Mutating an antibody against a bacterial VOC family protein

The target, whose residues carry no prefix, is a bacterial VOC family protein: MILGIEHTAIASPDPAALAQWYVDTLGFVINYRGSTAFFVKAPNGTMIEIIPAEGDRGGNTLKTPGLRHLALTVGDFEAALAELRAKNVHFLSEPSESKGNKVVFFTDPEGNILHLLYRATPLA

The starting antibody Fv, with its heavy (H:) and light (L:) chains each numbered sequentially, was: VH: EVQLQQSGPELVKPGASVKISCKASGYTFTRYKIHWVKQSHGKSLEWVGYTVLLIDYKGYNQKFKSKATLTLDNSSRTAYMELRSLTSEDSAVYYCVRVPIGRDGGLFDYWGQGTTLTVSS VL: DIKMTQSPSSMYASLGERVTITCKASQGISNQVSWFQQKPGKSPKTLIYRASTLDDGVPSRFSGSGSGQDYSLTISSLEYEDMGIYYCLQYFYSRNTFGAGTKLELK

The predicted pose of the binder on its target:
């Protein structure tokens, strides 16, 4: 029986710097520090593993096959957005709202696609 | 070598439409946003809007939302700005400019050569 | 909309002079200011972003400073090649607004 997704991995040319960005900007904590890899843990216990990268970053678009983005859940969308704006986060879009769901796309310093997500009615 | 090659000068009549192109080369097209800037009377700069291929997004300055349509064609690595219902106030030099994703959002690091639009009665 | 009030609109300066150009935002913009130089007949060129970070290849005589609503571009010792029009840009809230420009002319 599969119980869930324990973490998602990101390959990074500078794992320590990227891990620190997730701590400083998104409020994650480093809960494991290996010789070359890091885990950063969100307040709800979900994690991102950050491992060393090799080679060049490919060019992906919205519909390129593969993993696309990470959606980050928030309790207060407007407060989270204001905090990210004050931290000079690289936004890809303006905020949008549809049927009570709020989204805004941005990136980490390495260009990995993230978005904030607030759902008025959680998916069951 | 990085290039943003814009289409040539346009002389058009009021009420017409024009489509300005901006062809990118020498870099990975999907790693940059493309912004558009209007320069009036050789000095006044106004931001028109931008496009983000990665998420198929177009953002506009509200002043230009009814005037401009921004599109991208990834296969030709070309950004487009269409201006409609032209008046003499649309006469300007229009620039495309790239902004690297994952870097500071104010880093307008390469500008096209500009496209002069003249709307004459 | 965030307005950028740039001053002066034009100025004359001598070679070797220290030149300062200012921009005032209508609200705090968290250092999200860029500065551009445009020489006659050319496209604008980025000098500074994030209020004080010098773009690659820009001479060290250029510097930026400020916080909150008040920002400055300084040329420590004016050179002939520095003639042109200078612009500030705010990019807070993703709605970009330019200052009106400062024409810098040799005295």

All structures and binding effects described here come from computation, and none was measured.

The first variant, L:S30T in CDR-L1, improved predicted binding. L:Ser30 had only grazed Ala86 in a target helix, whereas threonine packed against it. The added methyl group probably supplied a nonpolar surface to meet the alanine, although H:Leu53 lost its contact with Thr61 elsewhere. This variant became the running best.

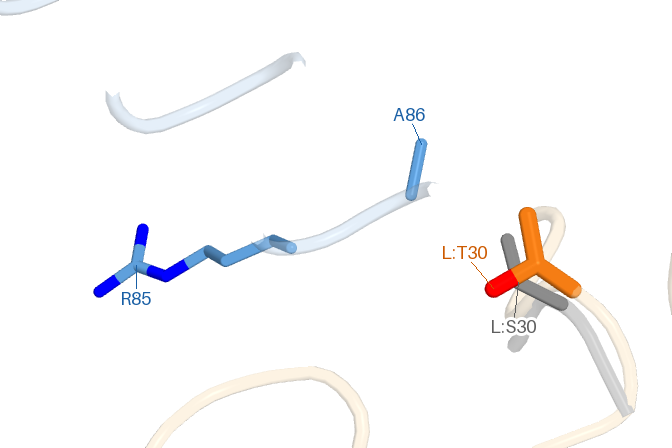
L:S30T is shown beside Arg85 and Ala86, with the old side chain in gray, the new one in orange and the target residues in blue. These views use one predicted model apiece and draw its polar contacts as dashes; the description keeps to bonds found in a majority of the models.

H:T30S, in CDR-H1, left predicted binding essentially unchanged. Serine kept the threonine's hydrogen bond to the Asn60 backbone but gave up its packing on Asn60 and Thr61. H:Leu53 regained contact with Thr61, which may have offset the loss. The running best kept its threonine.

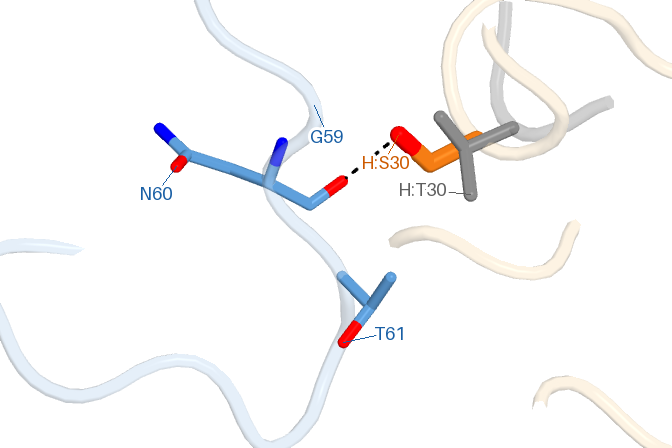
H:T30S is shown with Gly59, Asn60 and Thr61.

With H:Y57R in CDR-H2, predicted binding was much weaker. The tyrosine had lain against Ser93 and Glu94 and hydrogen-bonded to the Glu94 backbone. Arginine touched Ser93 and Phe105 but left Glu94, despite their opposite charges, and hydrogen bonds from H:Tyr50 to the Leu92 backbone and from H:Asp104 to Asn88 also disappeared. A rigid ring with a hydroxyl at its tip seemed to suit this loop better than a flexible cation, and tyrosine stayed.

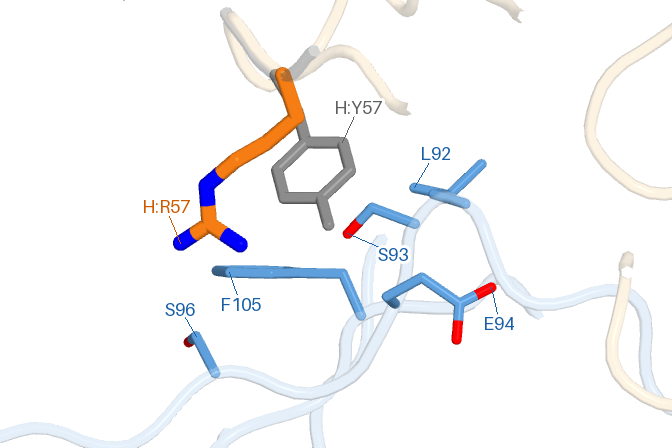
H:Y57R is shown with Leu92, Ser93, Glu94, Ser96 and Phe105.

L:T30E was predicted to be very harmful. Glutamate lost the threonine's packing on Ala86 and found no lasting partner, even with Arg85 nearby. L:Gln32 also came away from Asn88, and L:Phe92 from Arg85. A long, charged side chain was probably a poor match for a spot that accepted compact, neutral ones. The mutation was dropped.

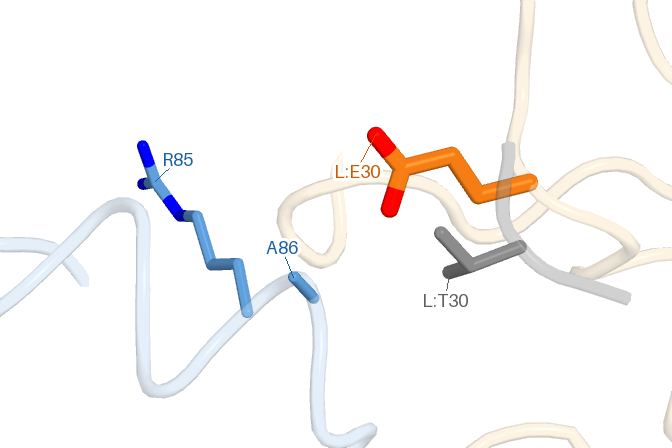
L:T30E is shown with Arg85 and Ala86.

H:G105M+L:Y91Q, which altered both CDR3 loops, sharply reduced predicted binding. H:Gly105 had only brushed His90, and L:Tyr91 had only brushed Asn88. The variant could not be placed reliably on the target, so its new contacts were unknown. Adding bulk at a glycine or removing an aromatic ring could have disturbed the loops, but neither mutation could be blamed individually, and neither was kept.

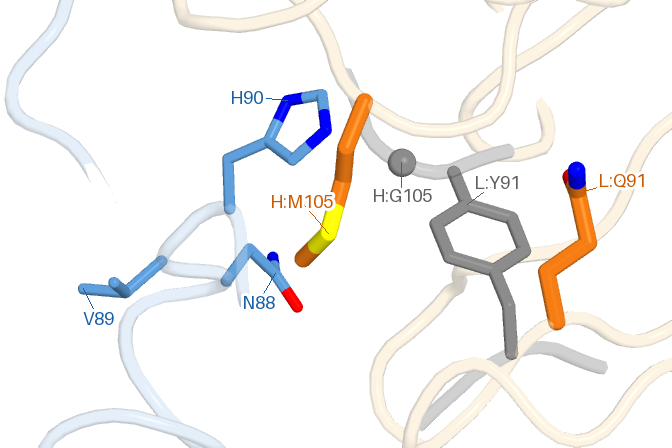
H:G105M+L:Y91Q is shown with Asn88, Val89 and His90.

H:G102P, in CDR-H3, was predicted to be harmless but brought no gain. Glycine had made only glancing contacts, while proline packed on the Pro109, Glu110 and Gly111 loop and formed a hydrogen bond to His90 through its backbone. Meanwhile, H:Tyr50 lost its bond to the Leu92 backbone, so the gains and losses may have cancelled. Glycine remained in the running best.

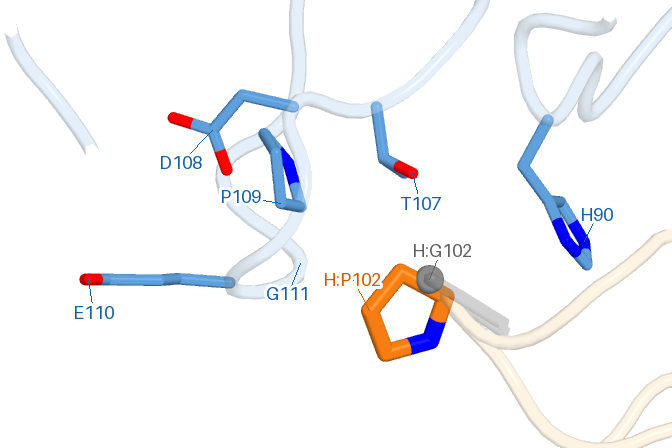
H:G102P is shown with His90, Thr107, Asp108, Pro109, Glu110 and Gly111.

Predicted binding fell steeply with H:D56G in CDR-H2. The aspartate had rested against Leu62, and glycine made no stable contact. The bond from H:Tyr50 to Leu92 and the packing of L:Thr30 on Ala86 were lost too. The local contact seemed too modest to explain so large a drop, and glycine may also have loosened a loop that carried several binding residues. Aspartate was retained.

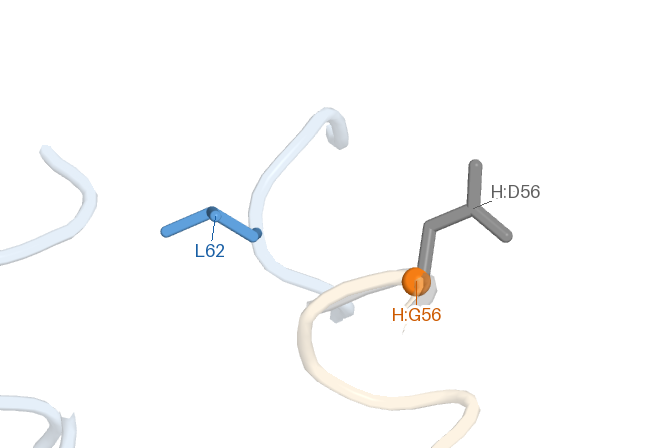
H:D56G is shown with Leu62.

H:K33R, in CDR-H1, greatly weakened predicted binding. The lysine had packed on His90 and hydrogen-bonded to both that residue and the Phe91 backbone. With arginine, no dependable model of the complex emerged. The charge was conserved, so the likely difficulty was fitting a broad, flat guanidinium group where a compact amino group had sat. Lysine stayed.

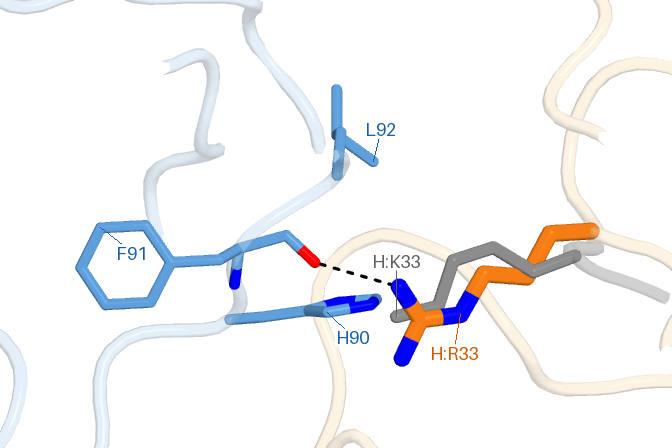
H:K33R is shown with His90, Phe91 and Leu92.

H:T30V was predicted to be helpful. Valine has nearly the shape of threonine, with a methyl in place of the hydroxyl. It gave up the hydrogen bond to the Asn60 backbone and packed on Gly59 and Thr61, while neighboring H:Arg31 gained a bond to the Gly111 backbone. Since serine had kept the Asn60 bond without benefit, this site appeared to favor nonpolar packing over a hydroxyl. The variant became the running best.

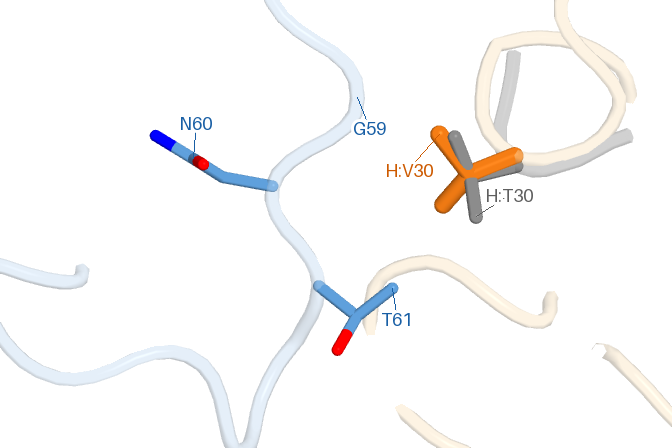
H:T30V is shown with Gly59, Asn60 and Thr61.

H:T28N, also in CDR-H1, made no appreciable difference to predicted binding. Threonine had just reached Gly59, whereas the asparagine amide hydrogen-bonded to the Gly58 backbone. Elsewhere, a salt bridge between L:Arg95 and Glu94 was lost. That trade may explain the result, and an exposed hydrogen bond often adds little because it replaces one to water. The running best did not change.

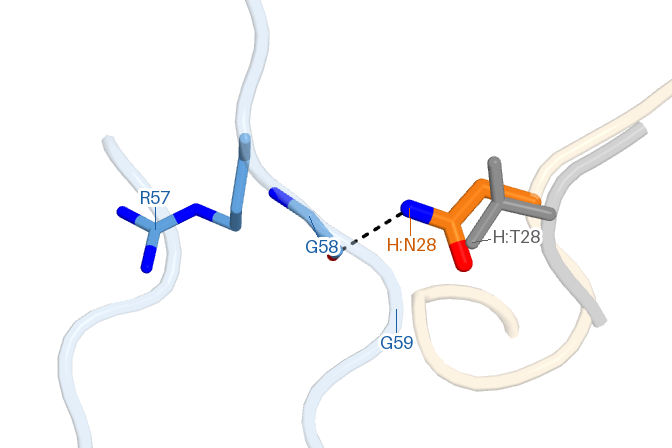
H:T28N is shown with Arg57, Gly58 and Gly59.

For H:R31S+H:D56R, predicted binding was far weaker. H:Arg31 had packed on Arg57, despite their like charges, and bonded to the Gly111 backbone. H:Asp56 had no steady partner in the running best at this point. The variant gave no trustworthy pose. Serine may have been too short to preserve the arginine's contacts, or the charge reversal in CDR-H2 may have been unfavorable, but the effects could not be separated. Both mutations were discarded.

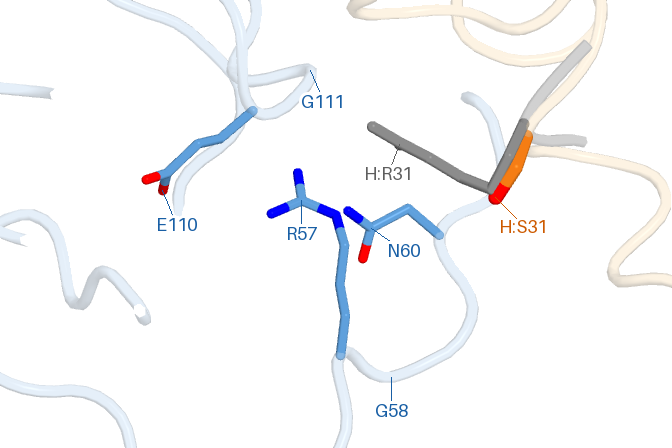
H:R31S is shown with Arg57, Gly58, Asn60, Glu110 and Gly111.

H:T28N+L:S94I strengthened predicted binding. In CDR-L3, L:Ser94 had scarcely reached Glu94, whereas isoleucine packed across Phe91, Ser93 and Glu94. H:Asn28 replaced a faint contact with Gly59 by hydrogen bonds to the backbones of Arg57 and Gly58, and H:Lys33 gained packing on Leu92. Because H:T28N alone had been neutral on the same background, the larger hydrophobic side chain of L:Ile94 was the likely source of the gain, though the mutations may have cooperated. Both entered the running best.

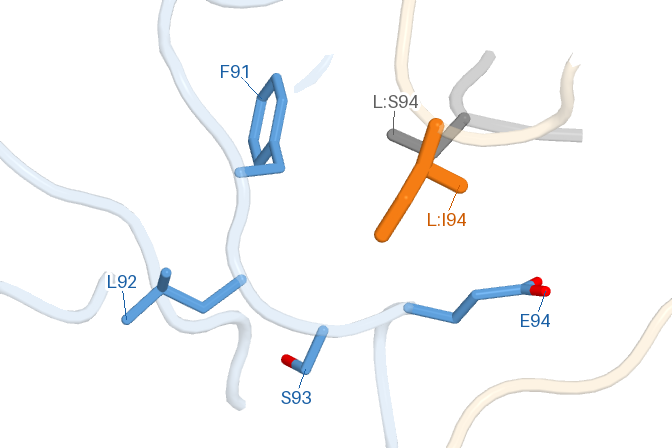
L:S94I is shown with Phe91, Leu92, Ser93 and Glu94.

H:V30T+H:Y57F reduced predicted binding substantially. H:Thr30 packed on Gly59 and Thr61 just as valine had. H:Phe57 still lay on Ser93 but, lacking a hydroxyl, lost the bond to the Glu94 backbone. H:Lys33 and H:Arg103 also lost their hydrogen bonds to His90. Both mutations plausibly contributed, since one reversed an earlier gain and the other removed a bond that H:Y57R had also broken. Neither was carried forward.

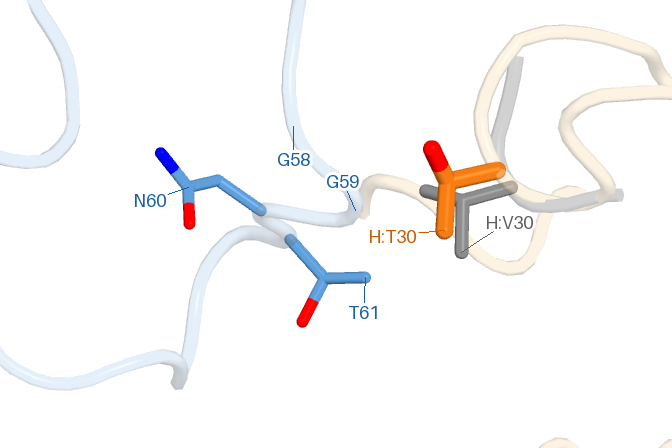
H:V30T is shown with Gly58, Gly59, Asn60 and Thr61.

H:G102K+L:Y93A was predicted to be severely harmful. In the running best, the H:Gly102 backbone bonded to His90; lysine lost this bond and leaned on Glu110 without forming a salt bridge. In CDR-L3, alanine was too short to replace the packing of L:Tyr93 on Arg85 and Phe91. H:Lys33 also lost its hold on Phe91 and Leu92, and new backbone bonds from H:Ile101 evidently did not compensate. Losing the aromatic ring was a plausible cause, but it was not tested alone. The pair was rejected.

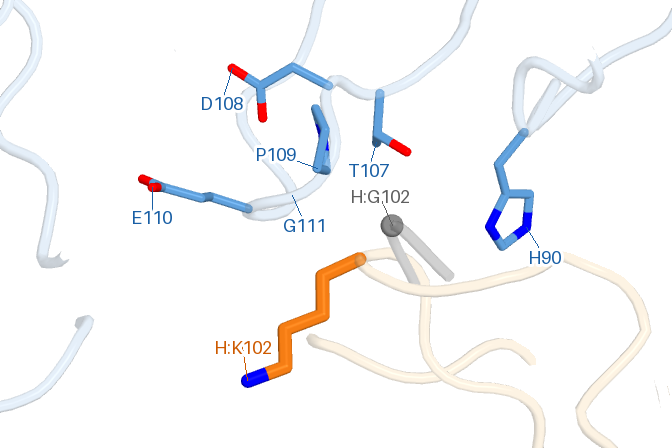
H:G102K is shown with His90, Thr107, Asp108, Pro109, Glu110 and Gly111.

Predicted binding was weaker with H:R103I in CDR-H3. The arginine had bonded to His90 through its backbone, while isoleucine only skimmed His90 and Pro109. A side chain that branches close to the backbone may have shifted the loop, showing how a substitution could disturb even a main-chain contact. Arginine was kept.

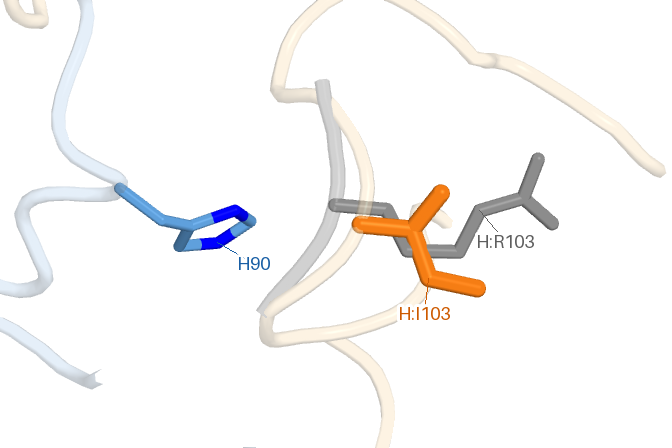
H:R103I is shown with His90.

H:K33T+H:I55L also reduced predicted binding. Threonine lost the lysine's contacts with His90 and Phe91 and hardly reached Leu92. In CDR-H2, leucine preserved the isoleucine's packing on Leu92, Phe105 and Ile113 but lost Leu62. The CDR-H3 backbone bonds moved from His90 to Thr107 and Pro109. The shortened side chain at H:33 looked the more disruptive change, although this pair could not establish that. The running best stood.

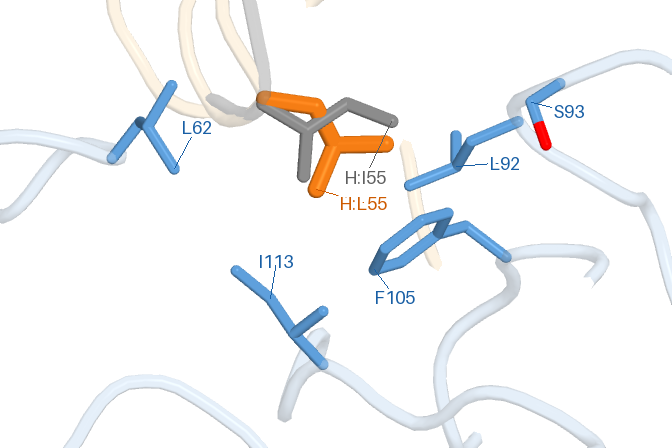
H:I55L is shown with Leu62, Leu92, Ser93, Phe105 and Ile113.

The best design overall carried H:T28N+H:T30V+L:S30T+L:S94I. Its interface was modelled with confidence, and its predicted binding was much stronger than that of the starting antibody.

Its sequence was: VH: EVQLQQSGPELVKPGASVKISCKASGYNFVRYKIHWVKQSHGKSLEWVGYTVLLIDYKGYNQKFKSKATLTLDNSSRTAYMELRSLTSEDSAVYYCVRVPIGRDGGLFDYWGQGTTLTVSS VL: DIKMTQSPSSMYASLGERVTITCKASQGITNQVSWFQQKPGKSPKTLIYRASTLDDGVPSRFSGSGSGQDYSLTISSLEYEDMGIYYCLQYFYIRNTFGAGTKLELK

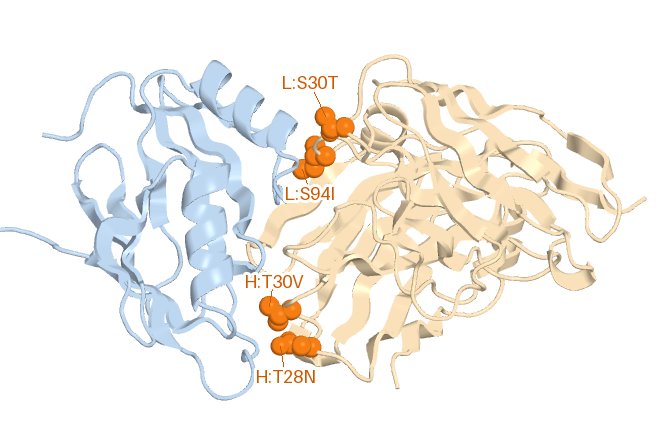
The whole final complex is shown with the target in pale blue, the antibody in pale orange and the side chains that differ from the start as orange spheres.

Against this target, the predictions favored a hydrophobic core bordered by hydrogen bonds, many of them to the target's backbone. H:Leu54, H:Ile55 and H:Ile101 together covered Leu62, Leu92, Phe105, Thr107 and Ile113. Beside them, the preferred residues were lysine at H:33 for His90 and Phe91, tyrosine at H:57 for Ser93 and the Glu94 backbone, and arginine at H:103, whose backbone met His90. The final model also supported keeping L:Phe92 and L:Tyr93 against Arg85, H:Arg31 against Arg57 and Gly111, and the salt bridges from H:Asp56 to Lys63 and from L:Arg95 to Glu94.

The predicted gains came with modest additions of nonpolar surface on branched side chains: valine at H:30, isoleucine at L:94 alongside H:Asn28, and threonine at L:30, which first packed on Ala86 and in the final model hydrogen-bonded to Asn88. The predictions argued against glutamate at L:30, glycine at H:56, isoleucine at H:103, and arginine at H:33 or H:57. More broadly, they disfavored adding a charge simply because an opposite one lay nearby, or trading established contacts around His90 to Glu94 for new ones elsewhere.